The binder covered a largely helical surface of a DUF2066 domain-containing protein from unclassified Betaproteobacteria. Aliphatic and aromatic side chains lay there among charged ones, with strands and loops alongside. The binder was a 63-residue miniprotein with three helices. Every structure described here, and every gain, loss or tie in binding, was computed rather than measured.

Target sequence: MTALRPSALRLNRWAWLLALLAFAALAEERTLDLGDGAPIRYEVLSPASPGSAADTARRMLALLADGNIDDAAALSNAPPRRRQVLRDYMDAVGEAEFRRVFAQYASPPNRLVAEVVIGERHLLVWDLADAGHRLAGQYFVLAGEGFLLDDAPSAERARLQRVLGAYRQGRIKP

Starting binder sequence: MSKEELKELIARLLLSGFPPEKFSSFIELIALYKSSGVPKDPKKIKELEKEVEKIEKEYFGEE

Modelled complex:
Amino acid sequence: MTALRPSALRLNRWAWLLALLAFAALAEERTLDLGDGAPIRYEVLSPASPGSAADTARRMLALLADGNIDDAAALSNAPPRRRQVLRDYMDAVGEAEFRRVFAQYASPPNRLVAEVVIGERHLLVWDLADAGHRLAGQYFVLAGEGFLLDDAPSAERARLQRVLGAYRQGRIKP
Amino acid sequence: MSKEELKELIARLLLSGFPPEKFSSFIELIALYKSSGVPKDPKKIKELEKEVEKIEKEYFGEE
């Protein structure tokens, strides 16, 4: 029987607590002023401590590439509407084509280059290497301990759309 | 716009959380592209293409 290392176990608890504190301190506040209204205040999460929205994004894409509409829709904050539009699309193009189209987005080398936060809503900004390094956005909302795809209109979502536009125009950098 | 380009656009919008209730025009356009080599309602197709192009510009880039 291998003896436990009490000092290593205690050090692991303290290291875990310190990691949680460092994780919590990684947001940077910014302001976007487009000159046509009130400035938009937002936060950018550190690349070293991304939120779990990226995990939801990967799970949803894998489910779509597998044709699993029901489980993919459950990752939305409006599951019945999400399910219906996914069903309508699959019916329009067929299951094989549905799976093929989403599978191409599951391929590397797409890279998360920014996570932007306004309130409880997160924007993931992806660099699409297979699309000439164009930037694409995905919108999420914090729900309990995880993230859901944000299918509900809100002022925060609209402001995040403006921030994404600024990234794509080169007005701001990740 | 080609049918293939429209399918790709719909997939990107679905991944980006575009409001699900606004997809009916996109689905209708795919059906119109699919049903014939001769446009059944060319005015309707043109209207739908214009709407789809506006949404693509809004969500994915400027021309």

## Mutant 1: K7F/A11Q

In the binder's first helix, K7 lay against the target's V93, formed a salt bridge with E97 and hydrogen-bonded through its backbone to Y89. A11 rested on the target's F102. The pair of edits was predicted to be strongly affinity-reducing, and the mutant could not be placed reliably on the target. Glutamine may have been too large beside F102, though the lost charge at position 7 could also have mattered.

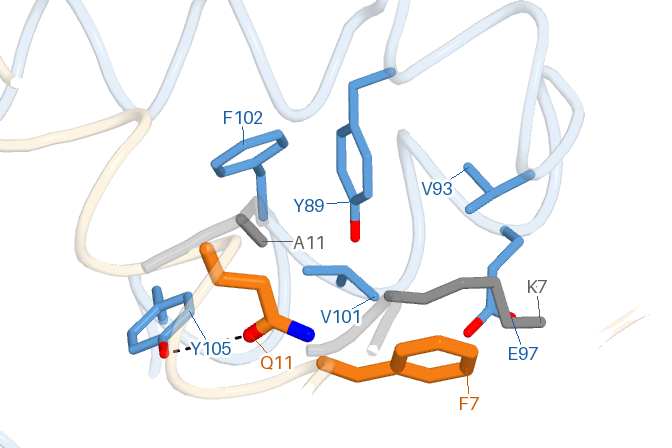
K7F and A11Q near target Y89, E97 and F102, with old side chains gray, new ones orange and target residues blue. Here and below, any dashes link polar atoms that lie close in one sampled model; a bond that most other predictions lack is treated as absent in the text.

## Mutant 2: E8F/R12K

On the same helix, E8 hydrogen-bonded to the target's Q104, while R12 leaned on and hydrogen-bonded to Y105. Predicted affinity worsened, and the binding position was uncertain. Phenylalanine cannot make the side-chain hydrogen bonds of glutamate, and lysine lacks arginine's flat end, so either edit might have loosened this contact.

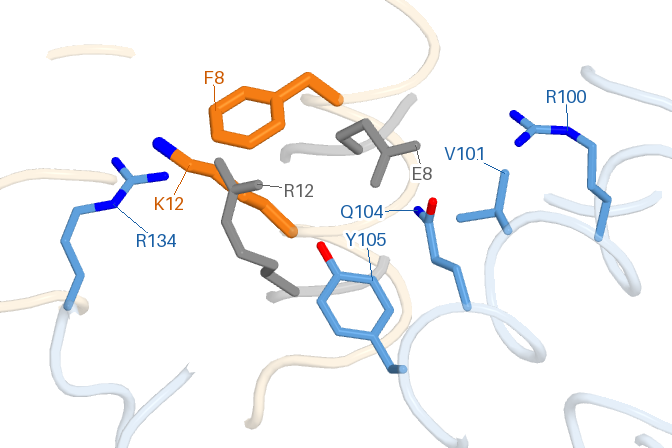
E8F and R12K, overlaid on the earlier design's pose, near target Q104 and Y105.

## Mutant 3: A11G/R12L/P20F

Besides replacing A11 and R12, this mutant changed P20, which sat in the second helix against the target's R81, V85 and D151. Computed binding increased, making it the best design so far. G11 only grazed the target, L12 lay against Y105 and L128, and F20 kept proline's contacts while adding R82. Leucine plausibly suited its nonpolar neighbours, and the ring could cover the arginine stems, but no edit was tested alone.

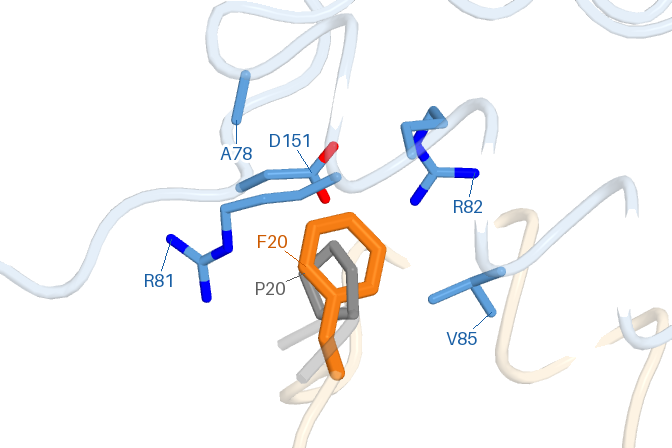
P20F among target R81, R82, V85 and D151.

## Mutant 4: E8L/K34A/F60A

E8 now touched the target's Q104 and paired with R100. K34 hydrogen-bonded to the backbone of A92, and F60, in the third helix, rested on R134. The mutant was predicted to engage the target far less tightly than the best design so far. No dependable complex emerged, perhaps because all three helices gave up side-chain interactions at once.

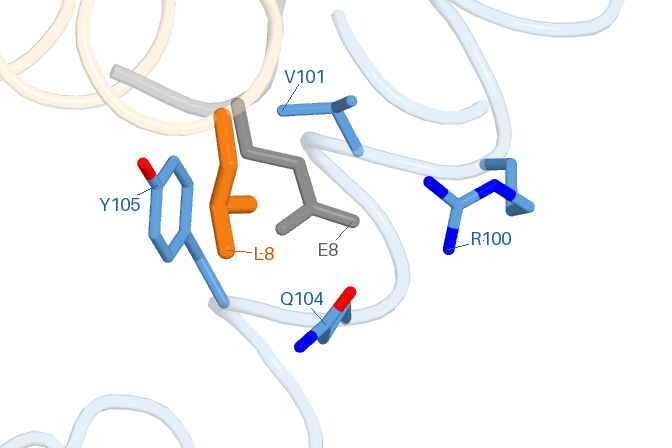
E8L near target R100, Q104 and Y105.

## Mutant 5: L12W/I30V/E56D

L12 touched the target's Y105 and L128, I30 touched A92 and V93, and E56 formed a salt bridge with R134. Modelled affinity came out far behind. W12 reached additionally to W126 and A136, V30 lost V93, and D56 kept the bridge. These contacts did not explain so large a drop, although tryptophan may have been too bulky to sit comfortably.

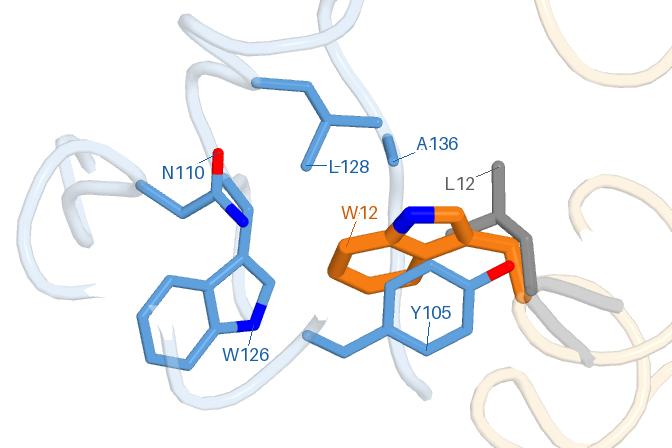
L12W among target Y105, W126, L128 and A136.

## Mutant 6: G11H/I27V/Y59E

G11 lay close to the target's Y89, V101, F102 and Y105, and I27 touched Y89 and A92. Y59 rested on A136 and made hydrogen bonds with G137 and R168. The edits hurt predicted binding badly and left the placement unresolved. Histidine, like glutamine earlier, may have crowded position 11, but exchanging the Y59 ring for a charge was another possible cause.

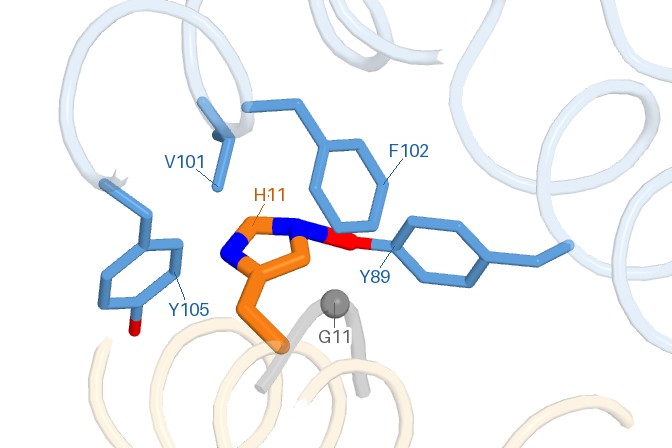
G11H facing target Y89, V101, F102 and Y105.

## Mutant 7: E8T/L14S/L15V

Along with E8, this mutant replaced adjacent leucines in the first helix. L14 nestled among the target's V85, L86, Y89 and F102, and L15 among L61, F102 and Y105. The combination was computed to reduce affinity sharply, with no trustworthy bound structure. Polar serine and shorter valine probably left this hydrophobic patch underfilled, although E8T could have contributed.

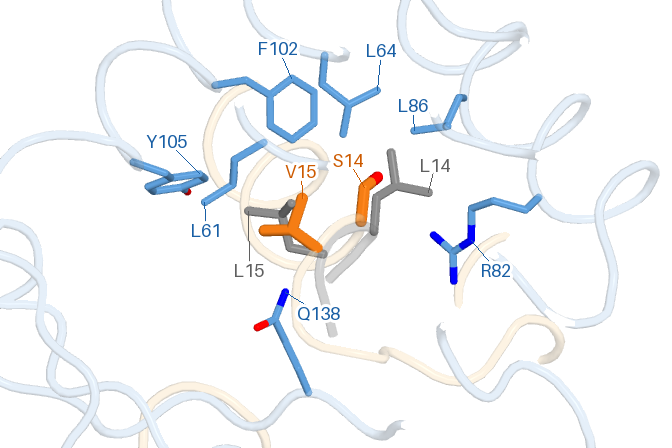
L14S and L15V near target L61, L86, F102 and Y105.

## Mutant 8: K7A/E8F/K34F

K7 lay along the target's V93 and E97, E8 paired with R100, and K34 bonded to the A92 backbone. Predicted affinity fell. A7 kept only its backbone bond to Y89, while F8 touched Q104, Y105 and A131, and F34 touched V93 and E97. Elsewhere, L14 lost F102 and L15 lost its backbone bond to Q138, suggesting that the new aromatic contacts did not repay a poorer fit at the centre.

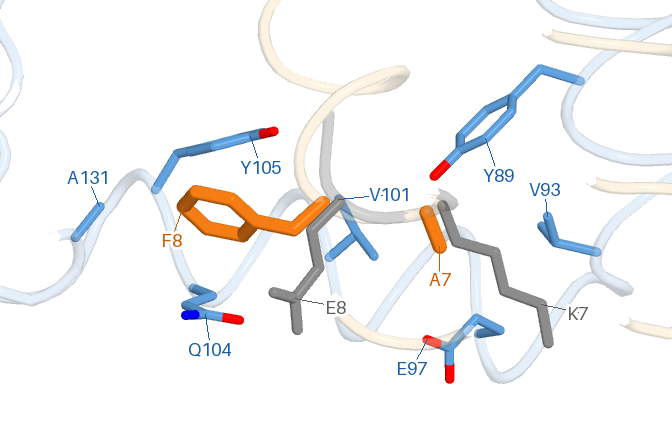
K7A and E8F near target V93, E97, Q104 and Y105.

## Mutant 9: E8R/E21N

Both binder glutamates formed salt bridges, E8 with the target's R100 and E21 with R81. Computed binding decreased. R8 retained only the backbone bond to Y105, and N21 scarcely reached R81. The likely cost was the lost charge pairing, possibly compounded by placing a positive side chain near R100.

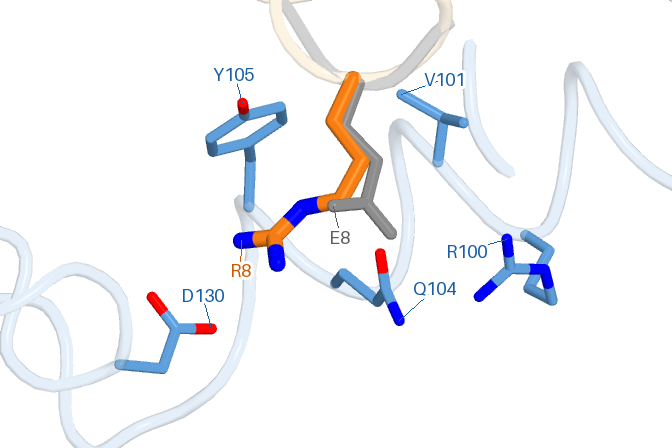
E8R near target R100, Q104 and Y105.

## Mutant 10: L12E/P19E/E62Y

L12 lay on the target's Y105 and L128, while, in the binder's loops, P19 brushed R157 and E62 paired with R134. The mutant was expected to bind less tightly than the best design so far. E12 formed salt bridges with R134 and R168, E19 touched P153, and Y62 bonded to R168, which lost its bond to the Y59 backbone. The new charge pairs may not have offset the loss of leucine's nonpolar contacts.

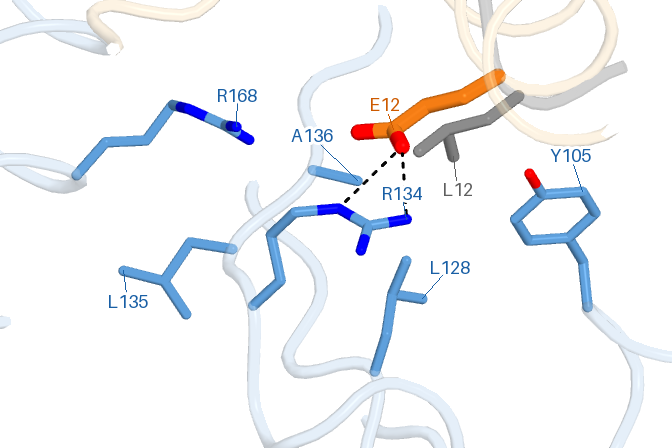
L12E among target Y105, L128, R134 and R168.

## Mutant 11: S16A/A31R/E63Q

S16, at the end of the first helix, hydrogen-bonded to the backbone of the target's G137. Neither A31 nor E63 had a lasting contact. Predicted affinity came out ahead, and this became the best design so far. A16 only skimmed G137 and its neighbours, R31 lightly met D88 and A92, and Q63 stayed free. The contacts offered no clear explanation; alanine's preference for helices, or arginine's proximity to acidic D88, may have helped.

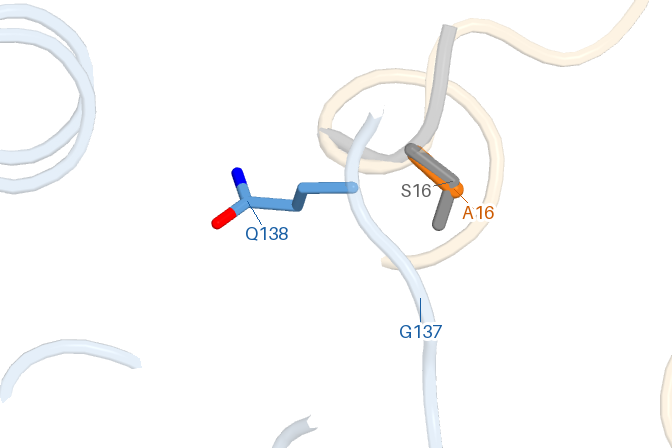
S16A beside target G137 and Q138.

## Mutant 12: E4K/K7I/E62M

E4 paired with the target's R100 but sat near the like-charged E97. K7 formed a salt bridge with E97, and E62 with R134. The edits neither helped nor hurt predicted binding appreciably and were not kept. K4 now faced the like-charged R100, I7 still lay on V93 and E97, and M62 touched R168. Nonpolar contact may have compensated for the lost bridges.

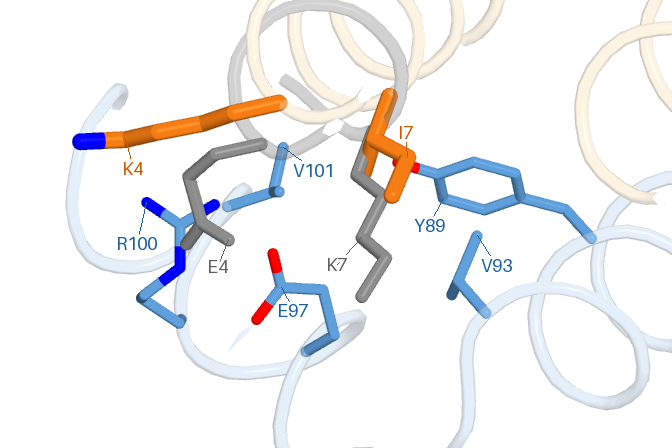
E4K and K7I near target V93, E97 and R100.

## Mutant 13: I30V/F60M/E62D

I30 touched the target's Y89, A92 and V93, while F60 and E62 both engaged R134. The set was predicted to be affinity-reducing. V30 kept only A92, M60 made a backbone bond to R168, and D62 hardly reached that arginine. Losing both the ring and the charge from R134 was a plausible cause, though I30V was not separated from them.

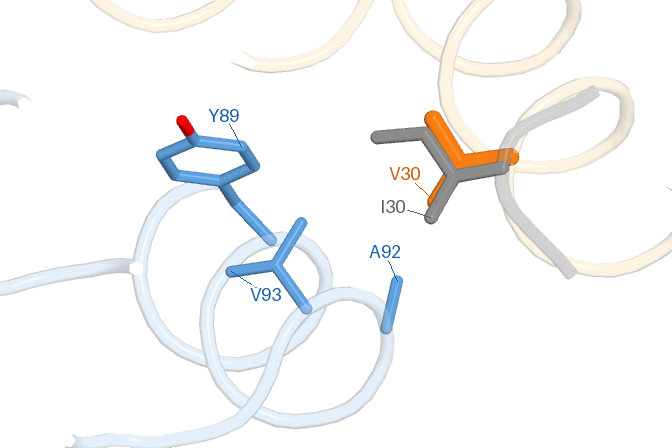
I30V near target Y89, A92 and V93.

## Mutant 14: E4K/K7I

These edits again removed the bridges from E4 to the target's R100 and from K7 to E97, this time leaving E62 intact. Predicted affinity was roughly maintained, and the best design so far stood. K4 remained near R100, and I7 lay against Y89 and V93. Comparison with mutant 12 suggested that E62M made little difference, and that position 7 could manage without a charge.

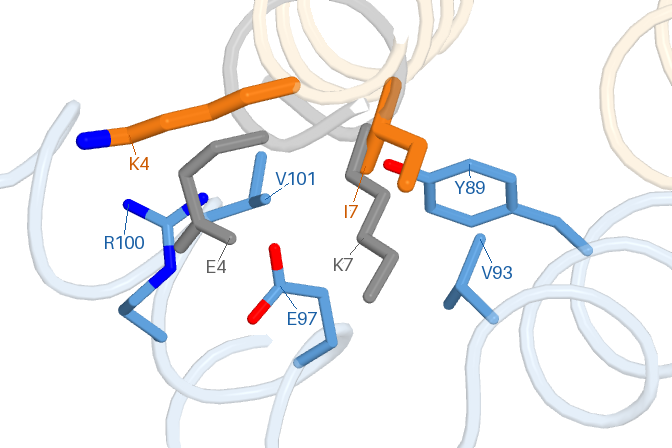
E4K and K7I beside target Y89, V93 and R100.

## Mutant 15: E4W/A16P/E21V

E4 paired with the target's R100, A16 sat lightly by G137 and Q138, and E21 now made only faint contact with R81. Computed binding decreased steeply, and the model settled on no reliable arrangement. Proline lacks a helix's backbone hydrogen-bond donor and may have distorted the turn just after L14 and L15, though the other edits could not be excluded.

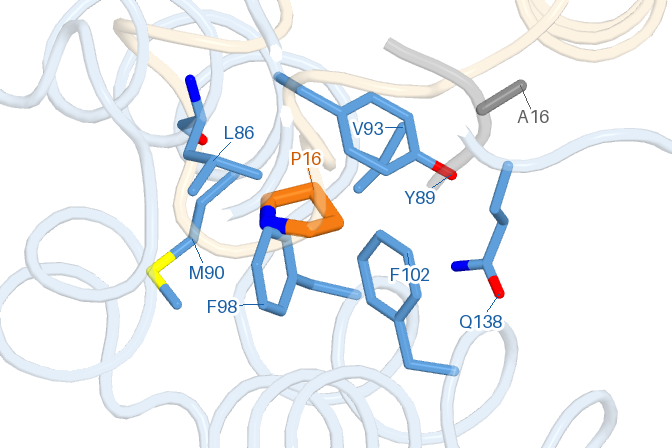
A16P, overlaid on the earlier design's pose, with target Y89, F102 and Q138.

## Mutant 16: Y59R/F60Y

The backbone of Y59 bonded to the target's R168, and F60 rested on R134. The mutant was predicted to bind much less tightly, and its position on the target was doubtful. An arginine introduced beside these target arginines was probably repelled, while the effect of the added hydroxyl at position 60 remained unknown.

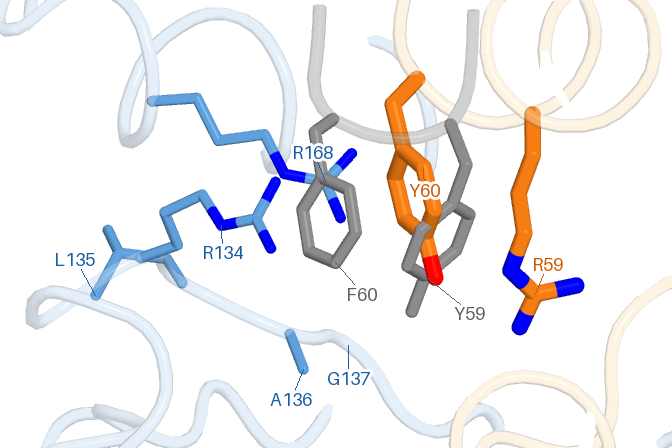
Y59R and F60Y, overlaid on the earlier design's pose, near target R134 and R168.

## Mutant 17: E8N/I30A

E8 paired with the target's R100 and touched Q104, while I30 lay against Y89, A92 and V93. Predicted affinity came out ahead, and both edits were kept. N8 hydrogen-bonded to Q104 and retained the backbone bond to Y105. A30 made only light contact, R31 settled onto A92, and K34 lost its bond there. Asparagine may have suited Q104, or alanine may have let the second helix reseat. Evidently, neither the R100 bridge nor bulk at position 30 was essential.

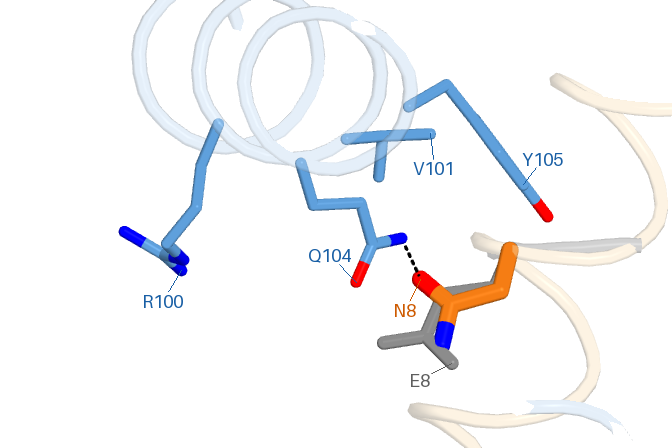
E8N near target R100, Q104 and Y105.

## What the predictions favor

Mutant 17 was the best design overall. It carried E8N/A11G/R12L/S16A/P20F/I30A/A31R/E63Q, had a confidently modelled interface, and was predicted to bind far better than the starting design.

Final binder sequence: MSKEELKNLIGLLLLAGFPFEKFSSFIELARLYKSSGVPKDPKKIKELEKEVEKIEKEYFGEQ

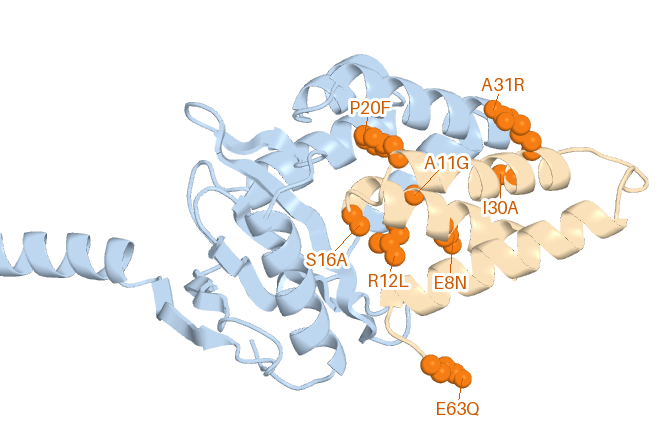
The final complex, with the target pale blue, the binder pale orange and side chains that differ from the start as orange spheres.

Because edits came in groups, most preferences at single positions remained inferences. The predictions favored a hydrophobic centre, with binder L14 and L15 filling the patch around target L61, L86, Y89, F102 and Y105, and I10 against Y89. Around it, they favored a very small residue at binder position 11, leucine at 12, alanine at 16 and a short, neutral hydrogen-bonding side chain at 8, facing target Q104.

On the second helix, the favored design placed F20 across target R81, R82 and V85, with E21 pairing with R81, and A30 and R31 beside A92. On the third, it kept aromatic Y59 and F60 and acidic E56 against target R168 and R134. Charges at binder positions 4, 7 and 62 appeared negotiable.

The modelled results argued against bulk at binder position 11, tryptophan or a charge at 12, shortened side chains at 14 and 15, proline at 16, hydrophobic or positive residues at 8, and a charge in place of Y59.